Student: What am I looking at, and how does the starting design sit?

The target is bacterial 3-deoxy-D-manno-octulosonate 8-phosphate phosphatase, KdsC: MKEIKLIVYDFDGVMTDNHVFVDENGKETVMVNRGDGWGVNMIRALGIRQVIISTEVNPVVEKRANKLKLDVIHGVDDKRITLIKYCEQEGIDLQDVMYIGNDLNDYEAMNVVGVKGVPADAEPEVKKIADWVSRKNGGDGVVRDLARTLSEVASV

The starting design is an 86-residue minibinder: MKRLKKQSPAEFRAEALAFAARNPEIAPDDPEELEEIIRLLYRVKKAHRENGSLVLHQMAIDRLARRFPQFAEWIYAFWAEILKEL

In silico complex, binder last:
Amino acid sequence: MKEIKLIVYDFDGVMTDNHVFVDENGKETVMVNRGDGWGVNMIRALGIRQVIISTEVNPVVEKRANKLKLDVIHGVDDKRITLIKYCEQEGIDLQDVMYIGNDLNDYEAMNVVGVKGVPADAEPEVKKIADWVSRKNGGDGVVRDLARTLSEVASV
Amino acid sequence: MKRLKKQSPAEFRAEALAFAARNPEIAPDDPEELEEIIRLLYRVKKAHRENGSLVLHQMAIDRLARRFPQFAEWIYAFWAEILKEL
């Protein structure tokens, strides 16, 4: 692989810490990290495309993606199939994709991409296959940490 | 995860110059480009030590070799020498 052309993010457990505030009416709120906004912008400045793919149906995923000016596909049944279709539609070779995931439902999608990344607190099964392990736990600035690493790569 | 050894910039430069001297047939012959290549390789080695991703840092080495194509063989040879530290 000569360079990364697309980064795919899971939302929960990558851009969030996987905790949910649930109120007495059942409303769910998640906490996101402001530093990941800087991370997304730095990666965009490198000319790398970015997309969120999530099984989560909660509108918070789309709202966060819109704030960050990211493409988003949420409420998906199968992340691997969705990823393959998206890359076919966009003319992107899967070997030029980096996928950031944290849990077993990311495993199959991670196995079809060229570069596999995880947060520090990812589940052991996905961590074992990772090419890059962030120094940050999910929700604690994983995308900003990735942006730092990719900027180092790009500087040569 | 094993890590590349920690070095000062001066220690790394000395090793790079020694490697060039031992491999004159492929070594960079432009002193200014050699110094720039060494500086960039040090940055990659330091980044690899901090992150440990062989895939991402091999991408950086490939970019460096494309930037200095006449010295690509030396760049790959010296990087392979560095990776023996793992």

Tutor: All structures and binding changes here are computed, with no measurement confirming them. Binder helix 3 lays V55, L56, M59 and A60 across a largely hydrophobic target patch including I4, V115, W132 and V153, while its R63 forms a salt bridge with target E3. Helix 2 meets the target's C-terminal end, and the connecting loop adds hydrogen bonds.

Student: Should L to R at position 56, with A to G at position 60, be avoided?

Tutor: Yes, predicted binding drops sharply. Binder L56 rests on target W132 and T149, and binder A60 on target V153; the variant has no reliable placement. A buried charge or a helix loosened by glycine could be responsible.

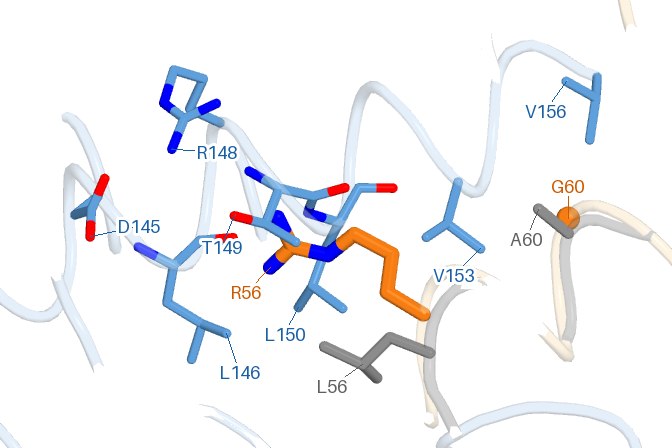
L to R at position 56 and A to G at position 60, overlaid on the earlier pose, with old side chains gray, new ones orange and target residues, including T149 and V153, blue. The close-ups each come from a single predicted structure, whose polar contacts are dashed; the discussion ignores those that don't recur across predictions.

Student: Does L to F at position 64 reduce the binder's hold?

Tutor: Yes, the predicted hold weakens. Leucine only grazes target V156, and the variant's pose is uncertain. The ring may disturb the binder's own packing.

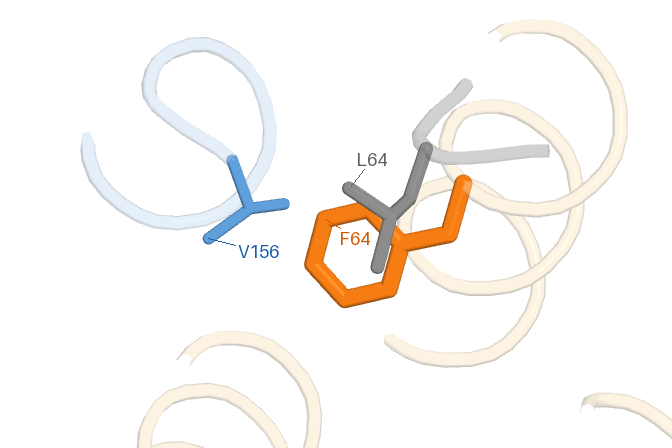
L to F at position 64, beside target V156.

Student: Briefly: R to Q at position 67 and binding?

Tutor: It impairs predicted binding. Arginine merely brushes target S155 and V156, and glutamine leaves the docking unresolved, so contacts explain little.

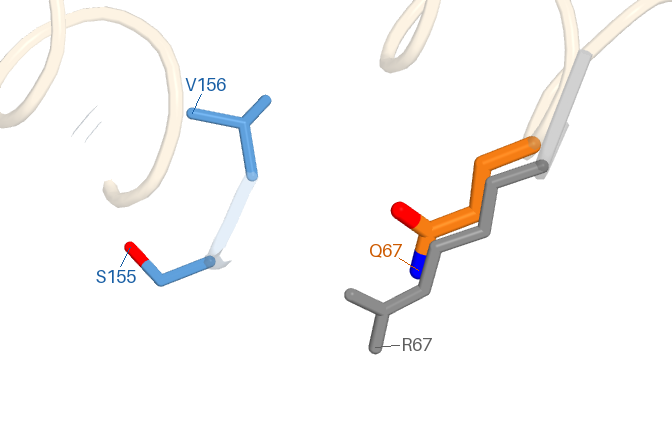
R to Q at position 67, near target S155 and V156.

Student: In the model, does S to K at position 53 tighten or loosen the complex?

Tutor: It loosens the modelled complex. Serine hydrogen-bonds to the target's D131 backbone and lies against W132. Lysine is probably too long to do likewise, though its placement is unclear.

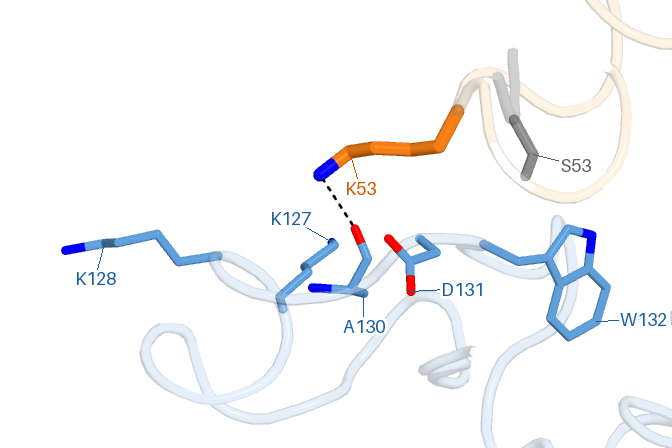
S to K at position 53, near target D131 and W132.

Student: Is the variant with L to E at position 64 worse than the running best?

Tutor: Yes, it is predicted to be far worse, with no dependable pose. Since leucine hardly reaches target V156 and phenylalanine also loses, both its shape and its hydrophobicity may support the binder's fold.

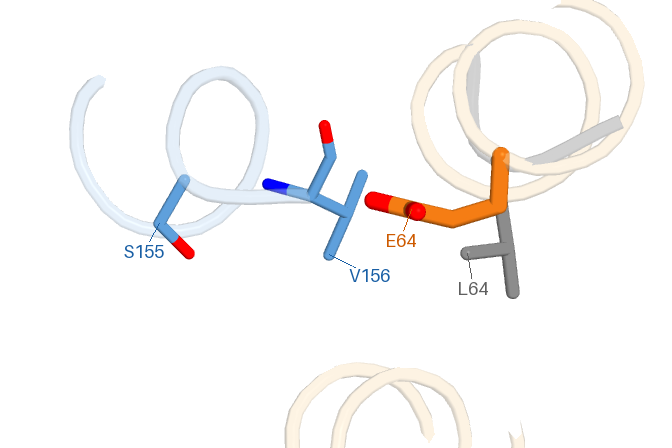
L to E at position 64, overlaid on the earlier pose near target S155 and V156.

Student: Should R to E at position 66 be avoided?

Tutor: Not necessarily; it is predicted to be about neutral. Arginine has no lasting partner here, while glutamate leans on target M1 without evident benefit.

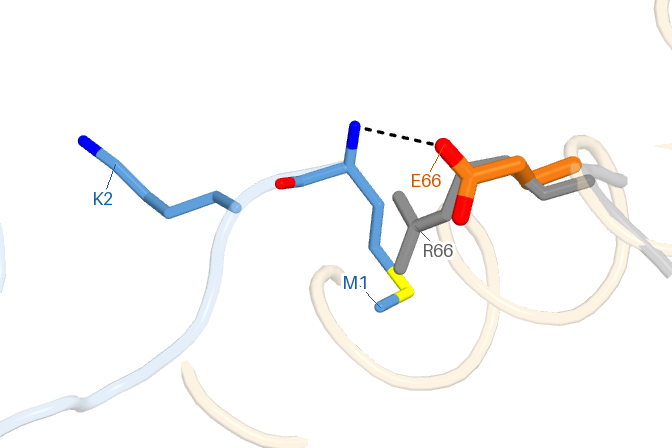
R to E at position 66, near target M1 and K2.

Student: Does L to F at position 40 reduce the hold on the target?

Tutor: Yes, the computed hold is reduced. Leucine nestles against target V156, whereas the variant cannot be placed reliably. Phenylalanine is also hydrophobic, so its shape may be the problem.

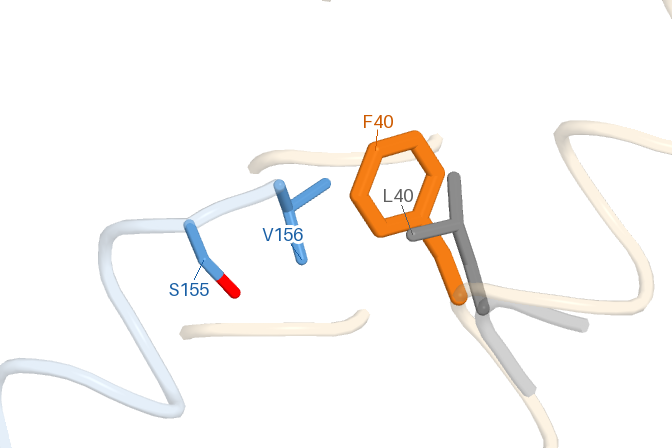
L to F at position 40, near target S155 and V156.

Student: Briefly: M to Q at position 59, plus L to W at position 64?

Tutor: Together they greatly impair predicted binding, leaving no clear pose. Methionine covers target E3 and I4, and leucine skims target V156. Added polarity at 59 and bulk at 64 could each contribute.

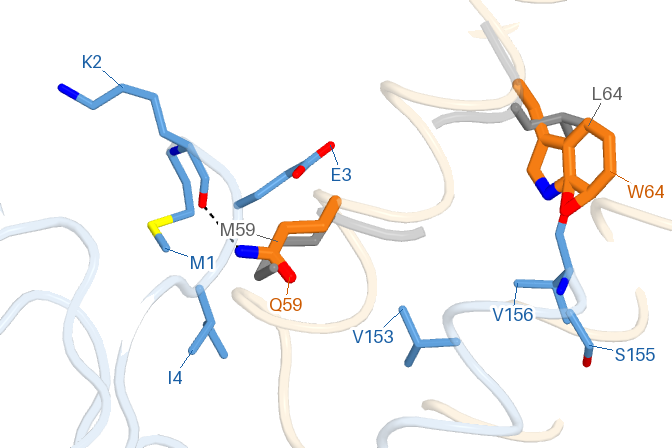
M to Q at position 59 and L to W at position 64, near target E3, I4 and V156.

Student: Do R to H at position 43 and S to N at position 53 tighten or loosen the complex?

Tutor: They loosen it in the model. Arginine hydrogen-bonds to target S155, and serine to the target's D131 backbone. Either bond might be lost, but the new arrangement is uncertain.

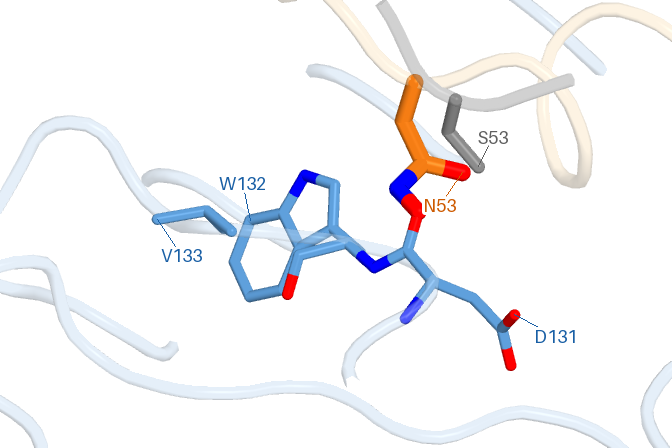
S to N at position 53, near target D131, W132 and V133.

Student: Is the variant with A to H at position 47 worse than the running best?

Tutor: No, their predicted binding is comparable. Alanine touches target E152; histidine also hydrogen-bonds to it and reaches target T149. Binder E50 no longer sits near that glutamate, but binder N51 loses its bond to T149, so the changes may cancel.

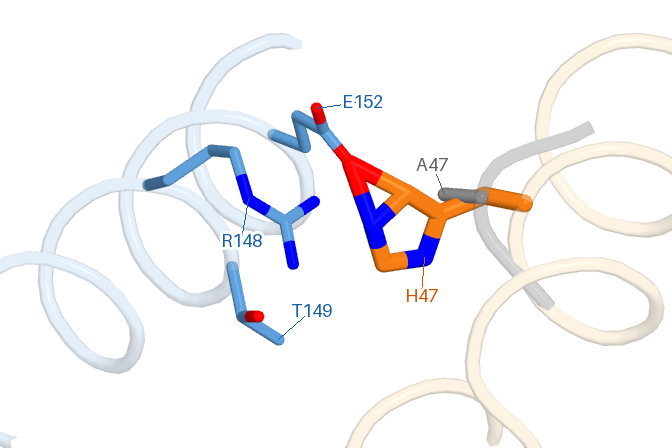
A to H at position 47, near target T149 and E152.

Student: Should E to D at position 50 be avoided?

Tutor: Not necessarily; expected binding is much the same. Aspartate gains a backbone hydrogen bond with target R135, but either acid sits close to the negative target E152.

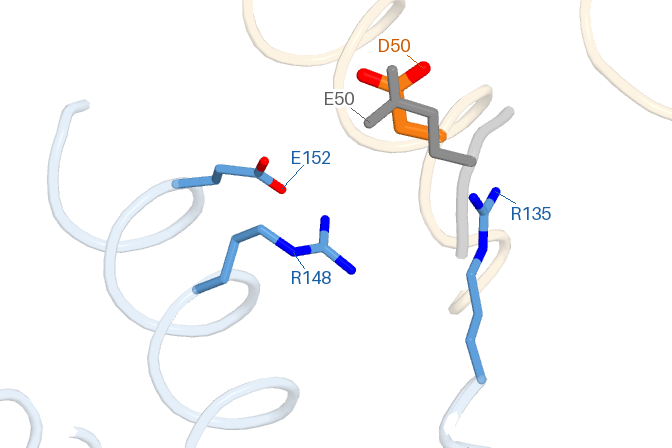
E to D at position 50, near target R135 and E152.

Student: Do L to I at position 56 and D to E at position 62 reduce the hold?

Tutor: No, the predicted hold is essentially unaffected. Isoleucine keeps leucine's contacts with target W132 and T149, position 62 shifts its faint touch from target M1 to K2, and binder M59 gains target V153. Both replacements conserve their chemistry, which probably explains the tolerance.

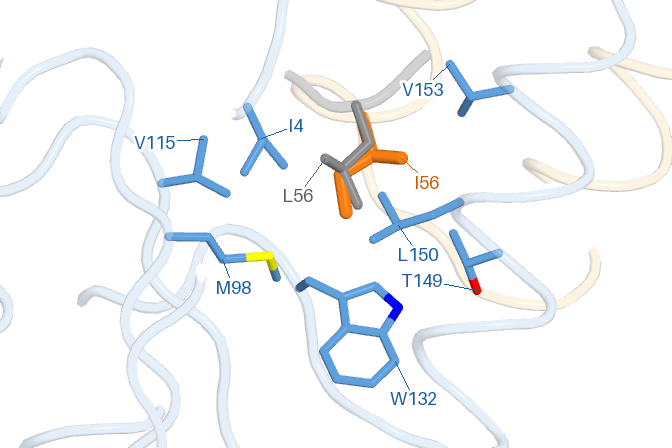
L to I at position 56, near target W132, T149 and V153.

Student: Briefly: R to A at position 43, with A to K at position 47?

Tutor: The pair impairs computed binding, and no trustworthy pose emerges. Alanine cannot make arginine's side-chain bond to target S155, and lysine may crowd the spot where binder A47 meets target E152. Their effects cannot be separated.

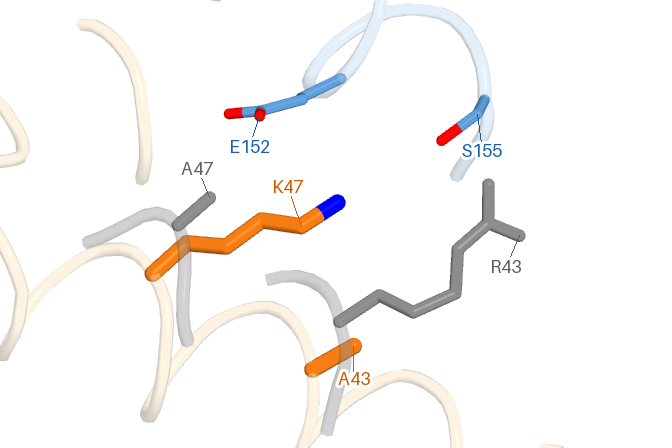
R to A at position 43 and A to K at position 47, near target E152 and S155.

Student: Does R to K at position 67 tighten or loosen the complex?

Tutor: Neither; modelled binding is about unchanged, although the light contact with target S155 and V156 fades. Since glutamine fares worse, positive charge may matter more than that contact.

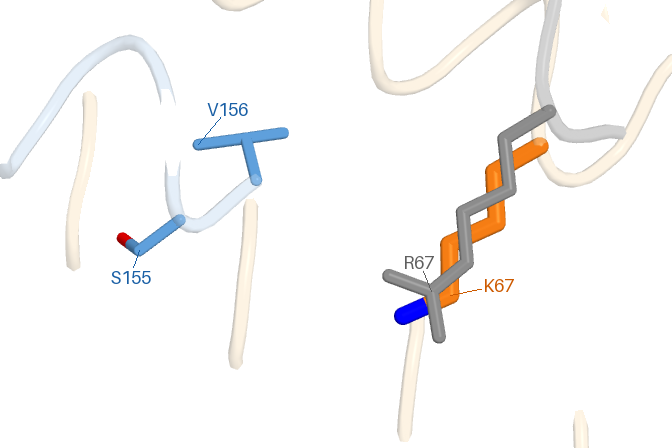
R to K at position 67, near target S155 and V156.

Student: Is the variant with only M to Q at position 59 worse than the running best?

Tutor: Yes, it is predicted to be worse. Its pose is unsettled, but a polar amide presumably fits less well than methionine against target E3 and I4. The loss is larger with tryptophan at 64, suggesting that replacement does its own harm.

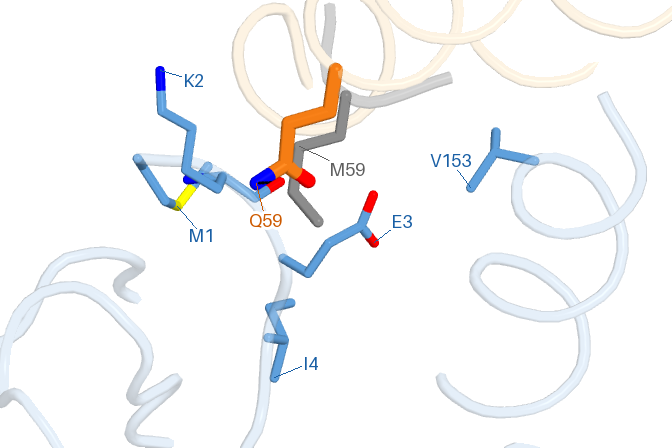
M to Q at position 59, near target E3 and I4.

Student: Should G to P at position 52 be avoided?

Tutor: No, it greatly boosts predicted binding, and this variant replaces the start as the running best. Neither residue steadily touches the target. Proline restricts the backbone and may brace the loop between binder N51 and S53. Binder E50 also no longer lies close to target E152, perhaps easing repulsion.

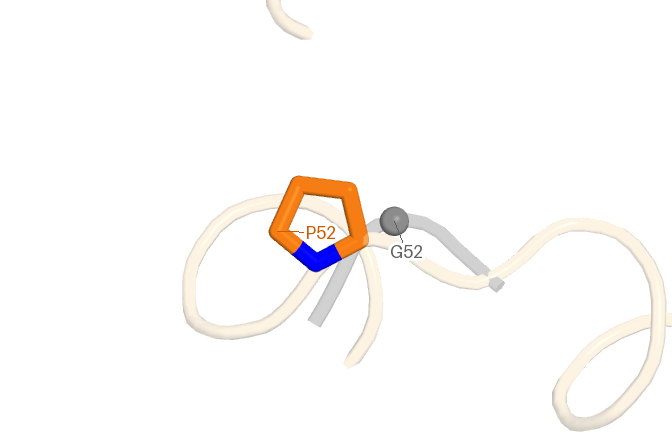
G to P at position 52, with no target residue near enough to draw.

Student: With that proline kept, do H to Y at position 57 and F to N at position 71 reduce the hold?

Tutor: No, the predicted hold becomes much firmer, and both are carried forward. Histidine scarcely reaches target T149, whereas tyrosine lies against target V153, plausibly extending the hydrophobic contact. Position 71 has no steady target contact either way, but could act through the fold, so neither replacement gets sole credit.

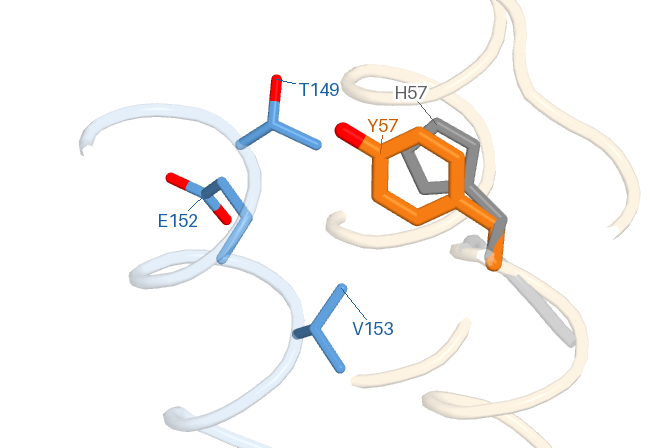
H to Y at position 57, near target T149, E152 and V153.

Student: Which design ranks highest overall?

Tutor: The one carrying P52, Y57 and N71, predicted to bind far better than the start and in a well-defined pose: MKRLKKQSPAEFRAEALAFAARNPEIAPDDPEELEEIIRLLYRVKKAHRENPSLVLYQMAIDRLARRFPQNAEWIYAFWAEILKEL

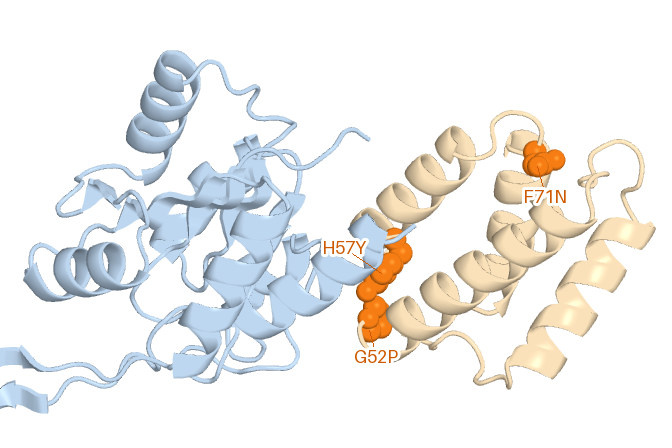
The final complex, with the target pale blue, the binder pale orange and side chains differing from the start as orange spheres.

Student: What does this target want from a binder?

Tutor: The predictions favor a nonpolar face on binder helix 3: valine at 55 against target V115, leucine or isoleucine at 56 against W132, methionine at 59 against I4, and alanine at 60 against V153. Tyrosine at 57 joins that face, though it is tested only alongside asparagine at 71.

Around it, the favored design pairs binder R43 with target E152 and S155, and binder R63 and R66 with target E3, although 66 tolerates glutamate in the starting design. Its loop has asparagine at 51 and a small serine at 53 for hydrogen bonds, with proline between them.

The predictions argue against phenylalanine at 40, lysine at 53, glutamine at 59, and arginine at 56 combined with glycine at 60. They also favor keeping leucine at 64 and a positive residue at 67, even though both hardly touch the target.